Q: A phenylalanine stands out from a strand of the target, an Aspergillus Cyanovirin-N domain-containing protein. The target reads: MRRLLRLALAAVSLAGISIADNFTTTCNGYYLEDDHILHATCTAKNNVANQRQLDLNDCLANLDGQLALVGKGNAFATCIHGCGLCFLEGEKLTCSCRRSDMRSVTFNALDLDVIVMNQDGKLLCNL
The starting minibinder, our first baseline, reads: QGFEFFLPKSKVKPSQFQELLIKLAKIIKKNSKIKDDKEFFEKTKEDFAKAIKEFLKEVKKKNGDDDDEEEEEYYIITFRNIPPNQ

Here is the predicted structure of the unmutated complex.
């Protein structure tokens, strides 16, 4: 398969850019409302800045204390919110989530670039 | 990357556990200002260990030291850090 060499080079190039250039390079002013609603100002391709919001329950699930990127996962039904146990500091989301035993707790620190993206000025889950 | 600590349930009241969680969240919030991800993780591990040690010392003082039971039931506190892909 002599042509596999050309295809392999193209595939490597595409794989290297799929995640890294989303939210934090094109959005700013981000904060949480009610522990789970992400607000941000995101720049579209036409250079217009748009004020956006996204409910992170649409992006995340609590899988035995681990926050995972799963559509409509409703993570904040079982993650502890309020009392300073879910917050943003810079681009890092920190939430404490109860495990299945309803006693043990996992603190999840996730970078927003893992969770969300800007698609032409629209704030979306990075699904 | 992650770490975890075990707290004996028999020695810690639920309200005291909640107070500890709030203190640990504040440590993470403060340390999240550290830009180097490895430094953030290692500092947070060290600060968790120190805070938990001080907490257990304070809880022993307030609740008394009841050594009449060896319990294997624990609260587990886990810290899990997922940095960006770069």
């Amino acid at each position: 398969m002599r042509r596999l060499l050309r295809l392999a080079l193209a595939a490597v190039s595409l794989a290297g850019i799929s995640i890294a250039d989303n939210f934090t390079t094109t959005c700013n002013g981000y904060y949480l409302e009610d522990d789970h609603i992400l607000h941000a100002t995101c720049t579209a391709k036409n250079n217009v800045a748009n004020q956006r919001q996204l409910d992170l329950n649409d992006c995340l699930a609590n899988l035995d204390g681990q926050l995972a990127l799963v559509g409509k996962g409703n993570a904040f039904a079982t993650c502890i919110h309020g009392c300073g146990l879910c917050f943003l500091e810079g681009e890092k989301l920190t939430c404490s989530c109860r495990r299945s035993d309803m006693r043990s707790v996992t603190f999840n620190a996730l970078d927003l670039d893992v969770i969300v993206m800007n698609q032409d000025g629209k704030l979306l889950c990075n699904l | 990357q992650g770490f975890e600590f075990f707290l004996p349930k028999s020695k810690v009241k639920p309200s005291q556990f909640q107070e500890l969680l709030i203190k640990l969240a504040k440590i993470i919030k403060k340390n999240s200002k550290i830009k180097d991800d490895k430094e953030f993780f290692e500092k947070t591990k060290e600060d968790f260990a120190k805070a938990i040690k001080e907490f257990l010392k304070e809880v022993k003082k307030k609740n008394g030291d009841d050594d009449d039971e060896e319990e294997e039931e624990y609260y587990i506190i886990t810290f899990r850090n997922i940095p960006p892909n770069q």
How do they meet?

A: Binder helices cover that ring, target Phe107, while the binder's second strand pairs with the target's strand. All structures and outcomes here are computed, with no experimental confirmation.

Q: In the binder, tryptophan in place of Phe40: keep or toss?

A: Toss; predicted binding worsens greatly. Both rings touch target Lys92 and Ala109, but binder Ile82 loses its backbone bond to target Asp111. The larger ring probably disturbs the strand pairing.

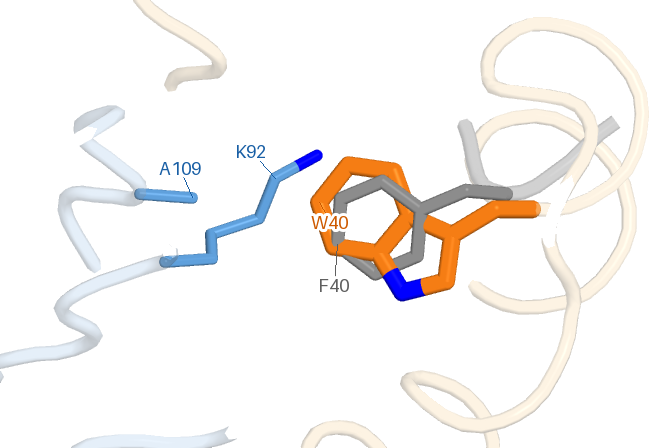
Tryptophan in place of Phe40 near target Lys92 and Ala109, with the old side chain gray, the new orange and target residues blue. In every panel, a dashed line is a polar contact in that particular model; the discussion ignores those that don't recur across predictions.

Q: Briefly: glutamate in place of Ile22, serine of Phe48, phenylalanine of Tyr75 and leucine of Phe79, and binding?

A: Impairs it severely in the prediction, leaving no reliable pose. Binder Phe48 and Phe79 covered target Phe107 and Ala109, so shrinking them may hollow out the interface.

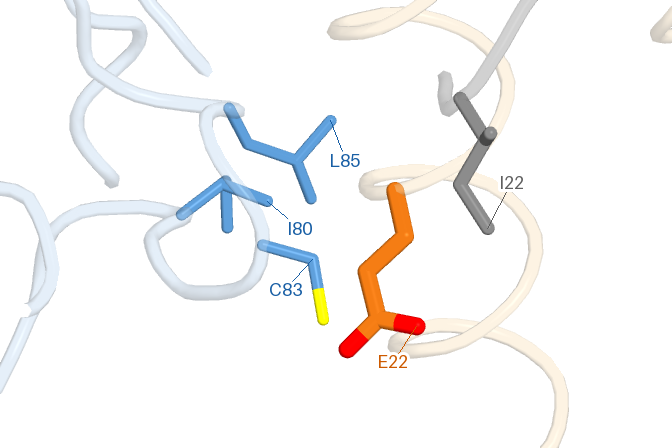
Glutamate in place of Ile22, near target Cys83 and Leu85.

Q: Up, down or flat: tyrosine in place of Arg80?

A: Far down, with no dependable complex predicted. The arginine lay against target Gln66 and hydrogen-bonded to target Asn108 and the Leu67 backbone. Tyrosine's long, rigid ring may fit this polar spot poorly.

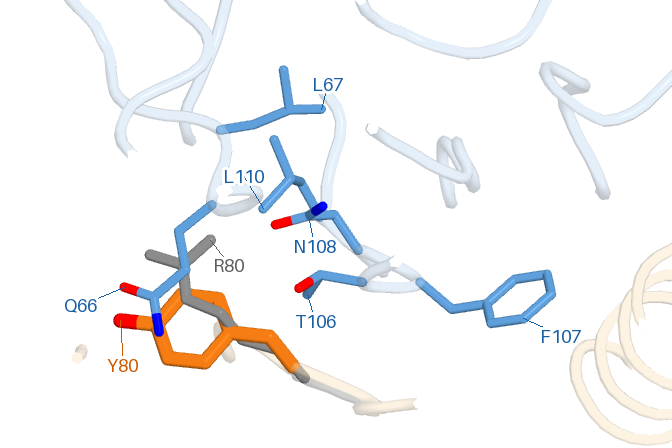
Tyrosine in place of Arg80, near target Gln66, Leu67 and Asn108.

Q: Methionine in place of Ile28, and tryptophan of both Ile77 and Ile82: keep or toss?

A: Toss; modelled binding collapses and placement becomes uncertain. The first two isoleucines touched target Phe107, the third target Leu110 and Val114. Crowding is plausible.

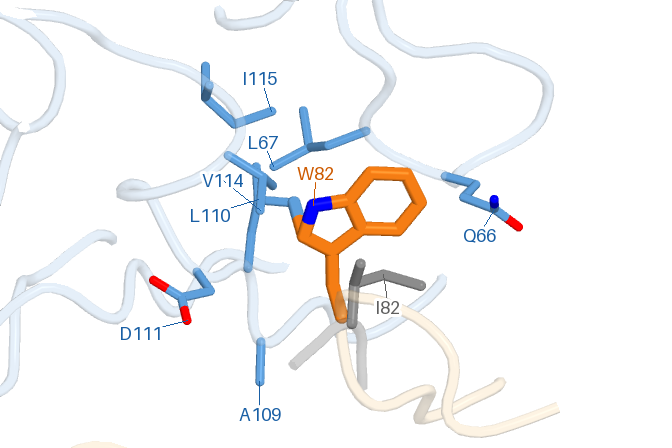
Tryptophan in place of Ile82, near target Leu110 and Val114.

Q: Briefly: histidine in place of Phe17, lysine of Leu21, valine of Ile34 and tyrosine of Phe48?

A: They impair predicted binding badly, and docking is unresolved. Binder Phe17, Leu21 and Phe48 covered target Val105 and Phe107, a greasy patch that likely resists polar groups.

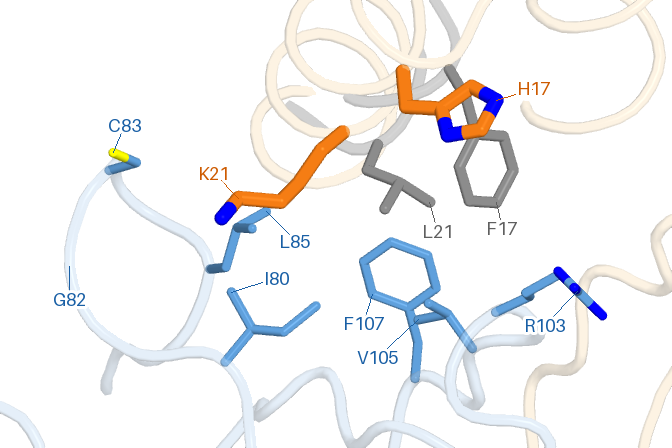
Lysine in place of Leu21 and histidine of Phe17, laid onto the earlier pose near target Val105 and Phe107.

Q: Up, down or flat: methionine in place of Phe17, valine of Ile28 and histidine of Tyr75?

A: Far down, with no trustworthy pose computed. The originals touched target Val105, Phe107 and Arg103 respectively; which change matters is unclear.

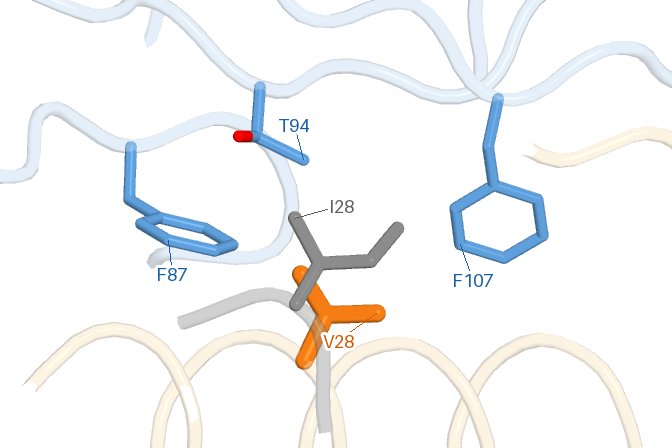
Valine in place of Ile28, near target Phe87, Thr94 and Phe107.

Q: Valine in place of Thr78: keep or toss?

A: Toss; predicted binding falls steeply, without a settled pose. This strand residue touched target Thr106 and made backbone bonds to target Val105 and Phe107. Valine has nearly the same shape, suggesting threonine's hydroxyl matters.

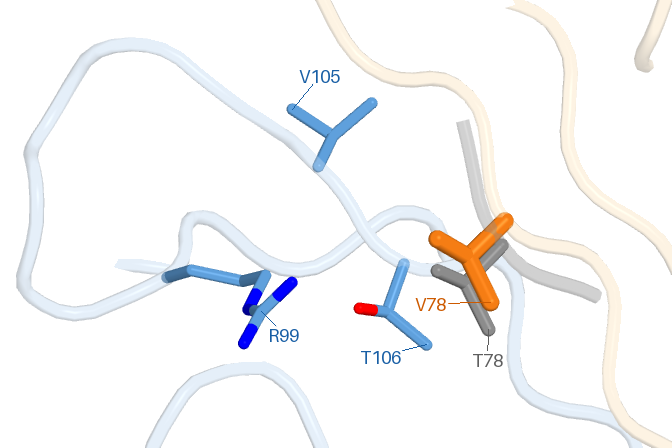
Valine in place of Thr78, near target Arg99, Val105 and Thr106.

Q: Briefly: alanine in place of Pro84?

A: Improves predicted binding, making this the baseline. Either residue touches target Asp111 from the binder's tail, so contacts don't explain the gain. Perhaps a freer backbone helps.

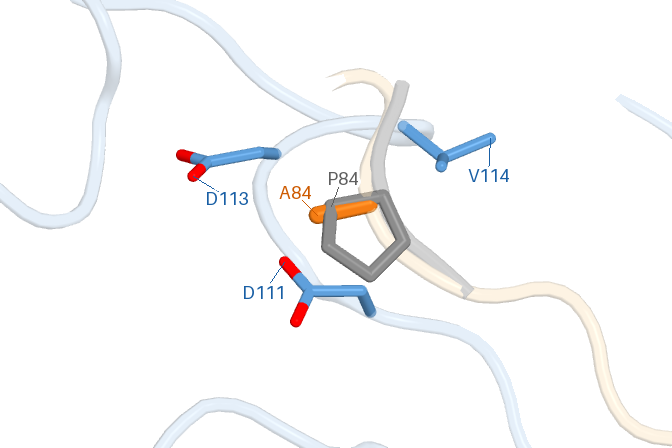
Alanine in place of Pro84, near target Asp111.

Q: Up, down or flat: arginine in place of Lys29, serine of Ile76, threonine of Ile82 and proline of Ala84?

A: Far down, as modelled. Binder Thr82 loses the packing on target Leu110 and Val114 and the backbone bond to target Asp111. Binder Arg80 loses hydrogen bonds too, suggesting this end of the strand loosens.

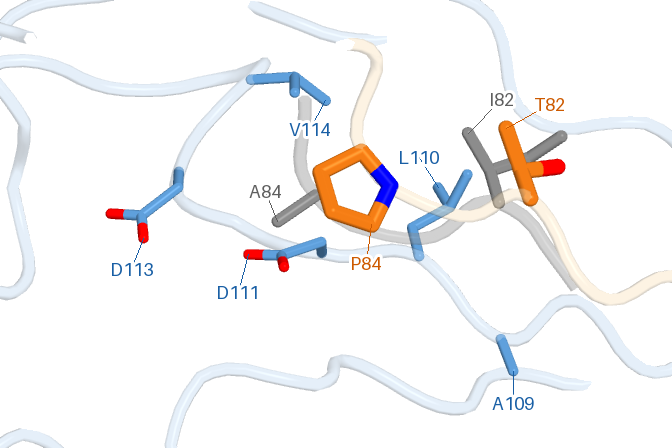
Threonine in place of Ile82 and proline of Ala84, near target Leu110, Asp111 and Val114.

Q: Asparagine in place of Ile77, and tyrosine of both Phe79 and Asn81: keep or toss?

A: Toss; expected binding drops sharply, with no clear pose. Binder Ile77 and Phe79 touched target Phe107 and Ala109, where burying polar groups could be costly.

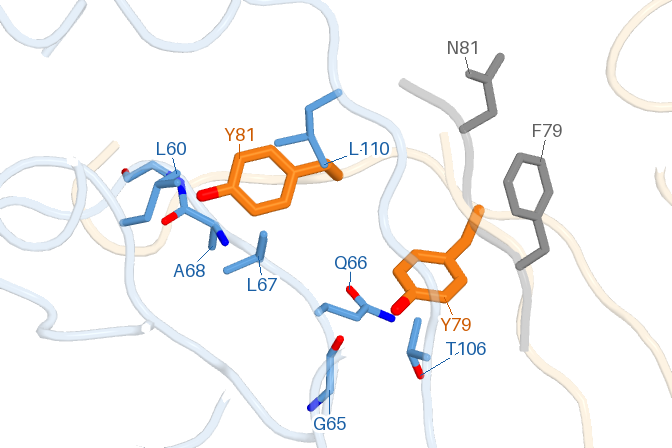
Tyrosine in place of Asn81 and Phe79, laid onto the earlier pose near target Gln66, Leu67 and Leu110.

Q: Briefly: glycine in place of Ser32, tyrosine of Phe40, glutamine of Glu73 and phenylalanine of Ala84?

A: They impair predicted binding heavily; no convincing complex forms. Glycine may weaken the binder helix beside target Glu89, or larger groups may crowd target Ala109 and Asp111.

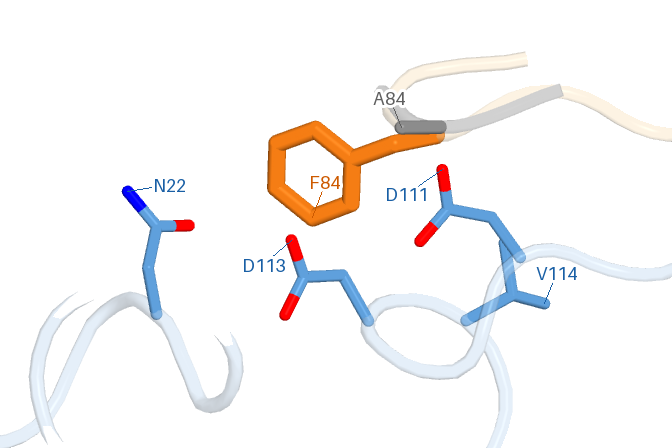
Phenylalanine in place of Ala84, near target Asp111 and Val114.

Q: Up, down or flat: lysine in place of Phe6, aspartate of Glu72, phenylalanine of Tyr74 and valine of Ile82?

A: Up in the prediction; all four enter the baseline. Binder Val82 preserves the backbone bonds and packing on target Leu110 and Val114. Position 74, formerly grazing target Ser104, gains a backbone hydrogen bond with target Arg103. The other two make no stable contact, and credit cannot be divided.

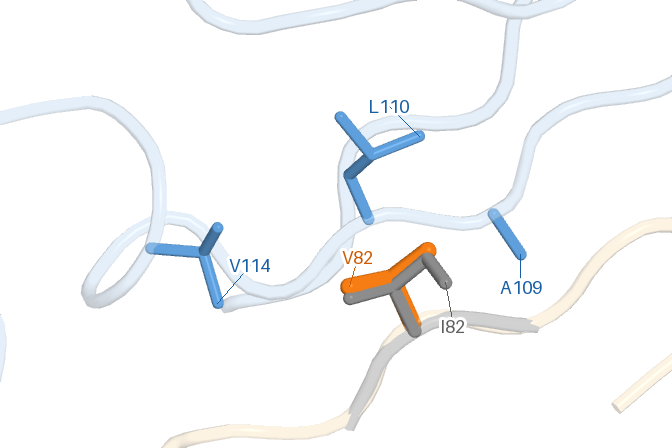
Valine in place of Ile82, near target Leu110 and Val114.

Q: Leucine in place of both Phe17 and Ile22, glutamine of Arg80 and valine of Ala84: keep or toss?

A: Toss; computed binding is much worse and the pose doubtful. Glutamine may miss arginine's bonds to target Leu67 and Asn108, or leucine may cover target Val105 less well.

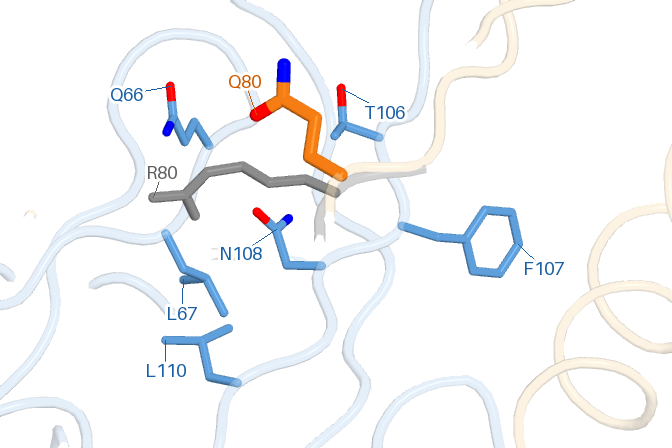
Glutamine in place of Arg80, near target Gln66, Leu67 and Asn108.

Q: Briefly: threonine in place of Gly2, valine of Ile28, tyrosine of Phe74 and threonine of Ile76?

A: Essentially no predicted effect, so the baseline stays. Binder Val28 loses target Phe107 but still touches target Phe87 and Thr94. Positions 74 and 76 retain their backbone bonds, which presumably depend little on these side chains.

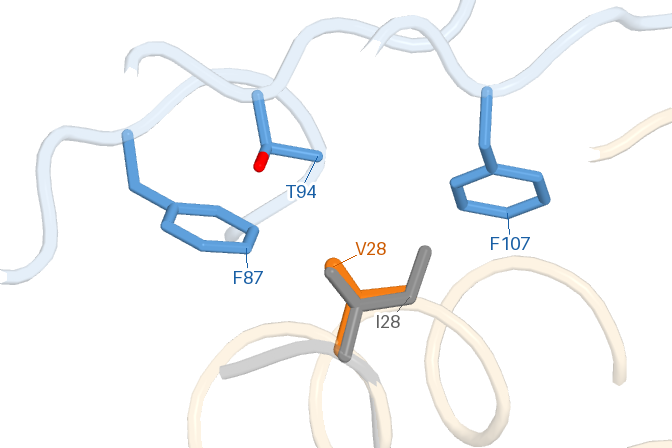
Valine in place of Ile28, near target Phe87, Thr94 and Phe107.

Q: Up, down or flat: alanine in place of Leu21, arginine of Lys33 and glutamine of Arg80?

A: Far down, with no credible pose predicted. Alanine probably leaves a gap over target Val105 and Phe107, though the glutamine is again a suspect.

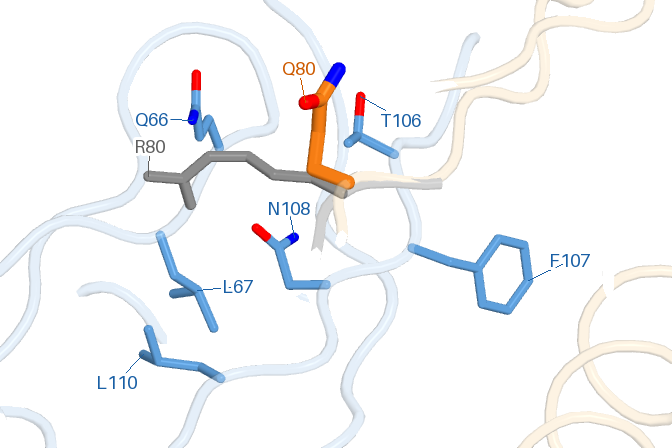
Glutamine in place of Arg80, beside target Gln66 and Asn108.

Q: Valine in place of Lys29, glutamine of both Thr78 and Asn81, and leucine of Phe79: keep or toss?

A: Toss; modelled binding plunges and docking is uncertain. Binder Lys29 touched target Phe87, while Thr78 and Phe79 met target Thr106 and Ala109. Losing the threonine again may be enough.

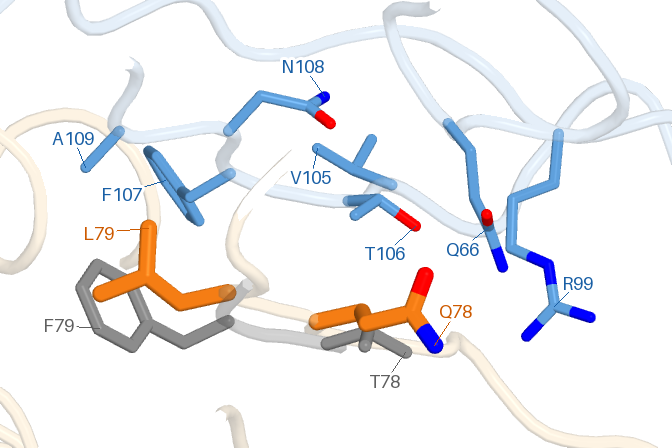
Glutamine in place of Thr78 and leucine of Phe79, laid onto the earlier pose near target Thr106, Phe107 and Ala109.

Q: Briefly: tyrosine in place of Asn81, alone?

A: No appreciable predicted effect; the baseline stands. The ring rests on target Lys92 and Ala109, which asparagine only brushed, but binder Asp37 loses its salt bridge to that lysine. The effects may cancel.

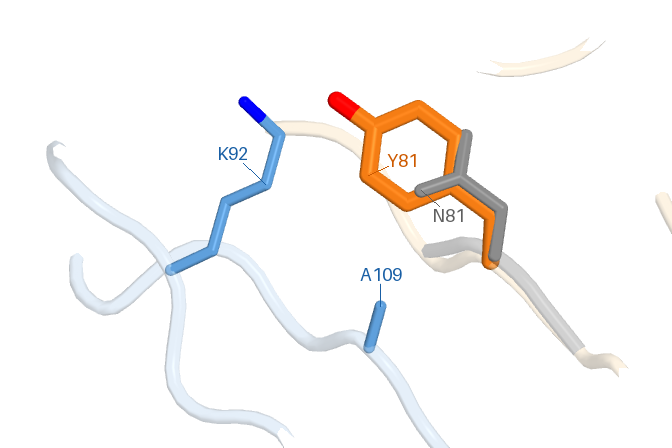
Tyrosine in place of Asn81, near target Lys92 and Ala109.

Q: Up, down or flat: tyrosine in place of Lys9, histidine of Arg80 and tyrosine of Asn81?

A: Up, by prediction, giving a new baseline. Binder Tyr9 touches target Arg103 without lysine's like charge. Binder His80 gives up target Leu67 but hydrogen-bonds to target Gln66 and Asn108, and binder Thr78 gains a hydrogen bond to target Arg99. Since Tyr81 alone was neutral, the other changes probably contribute.

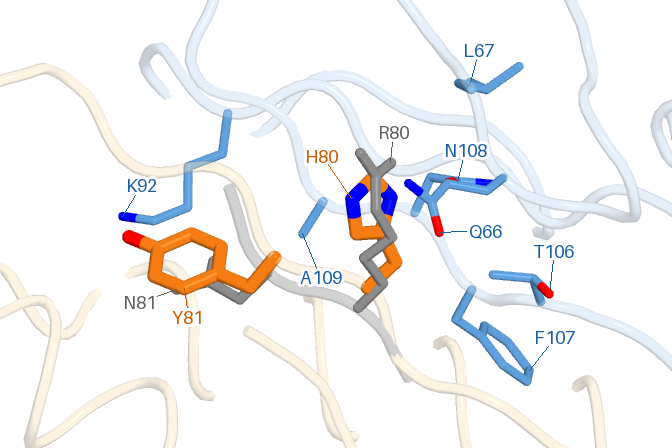
Histidine in place of Arg80 and tyrosine of Asn81, near target Gln66, Lys92, Asn108 and Ala109.

Q: Glutamine in place of Ala25, arginine of Lys29, valine of Ile77 and phenylalanine of Tyr81: keep or toss?

A: Toss; predicted binding worsens. Binder Gln25 adds hydrogen bonds to the backbone of target Gly84 and Leu85, but binder Phe17, Ile22 and Ile28 lose target Val105, Cys83 and Phe87 respectively. The longer side chain may displace the helix.

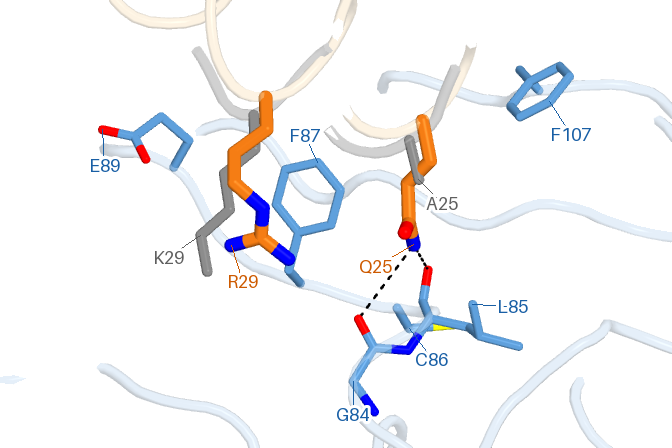
Glutamine in place of Ala25 and arginine of Lys29, near target Gly84, Leu85 and Phe87.

Q: Which candidate is best overall?

A: The one carrying Lys6, Tyr9, Asp72, Phe74, His80, Tyr81, Val82 and Ala84, with a confident interface and predicted binding far better than the start: QGFEFKLPYSKVKPSQFQELLIKLAKIIKKNSKIKDDKEFFEKTKEDFAKAIKEFLKEVKKKNGDDDDEEEDEFYIITFHYVPANQ

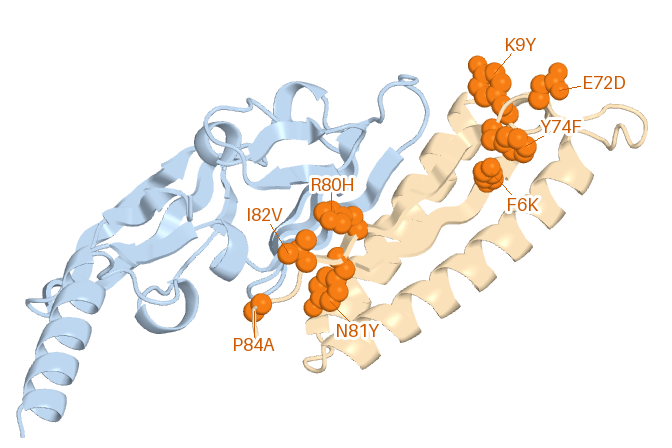
The final complex, target pale blue and binder pale orange, with changed side chains as orange spheres.

Q: What does this target want from a binder?

A: The predictions favor a strand, binder positions 76 to 82, paired with target Val105 through Asp111. It does best with threonine at 78, a compact hydrogen-bonding histidine at 80, and valine or isoleucine at 82, followed by alanine at 84. Hydrophobic binder residues 17, 21, 28, 48, 77 and 79 should cover the patch around target Phe107, with phenylalanine at 40 over target Ala109.

They disfavor tryptophan at 40, valine at 78 and tyrosine at 80. Less certainly, because those changes came in groups, they argue against polar or much smaller side chains over the hydrophobic patch, and against bulk at 25 or 82.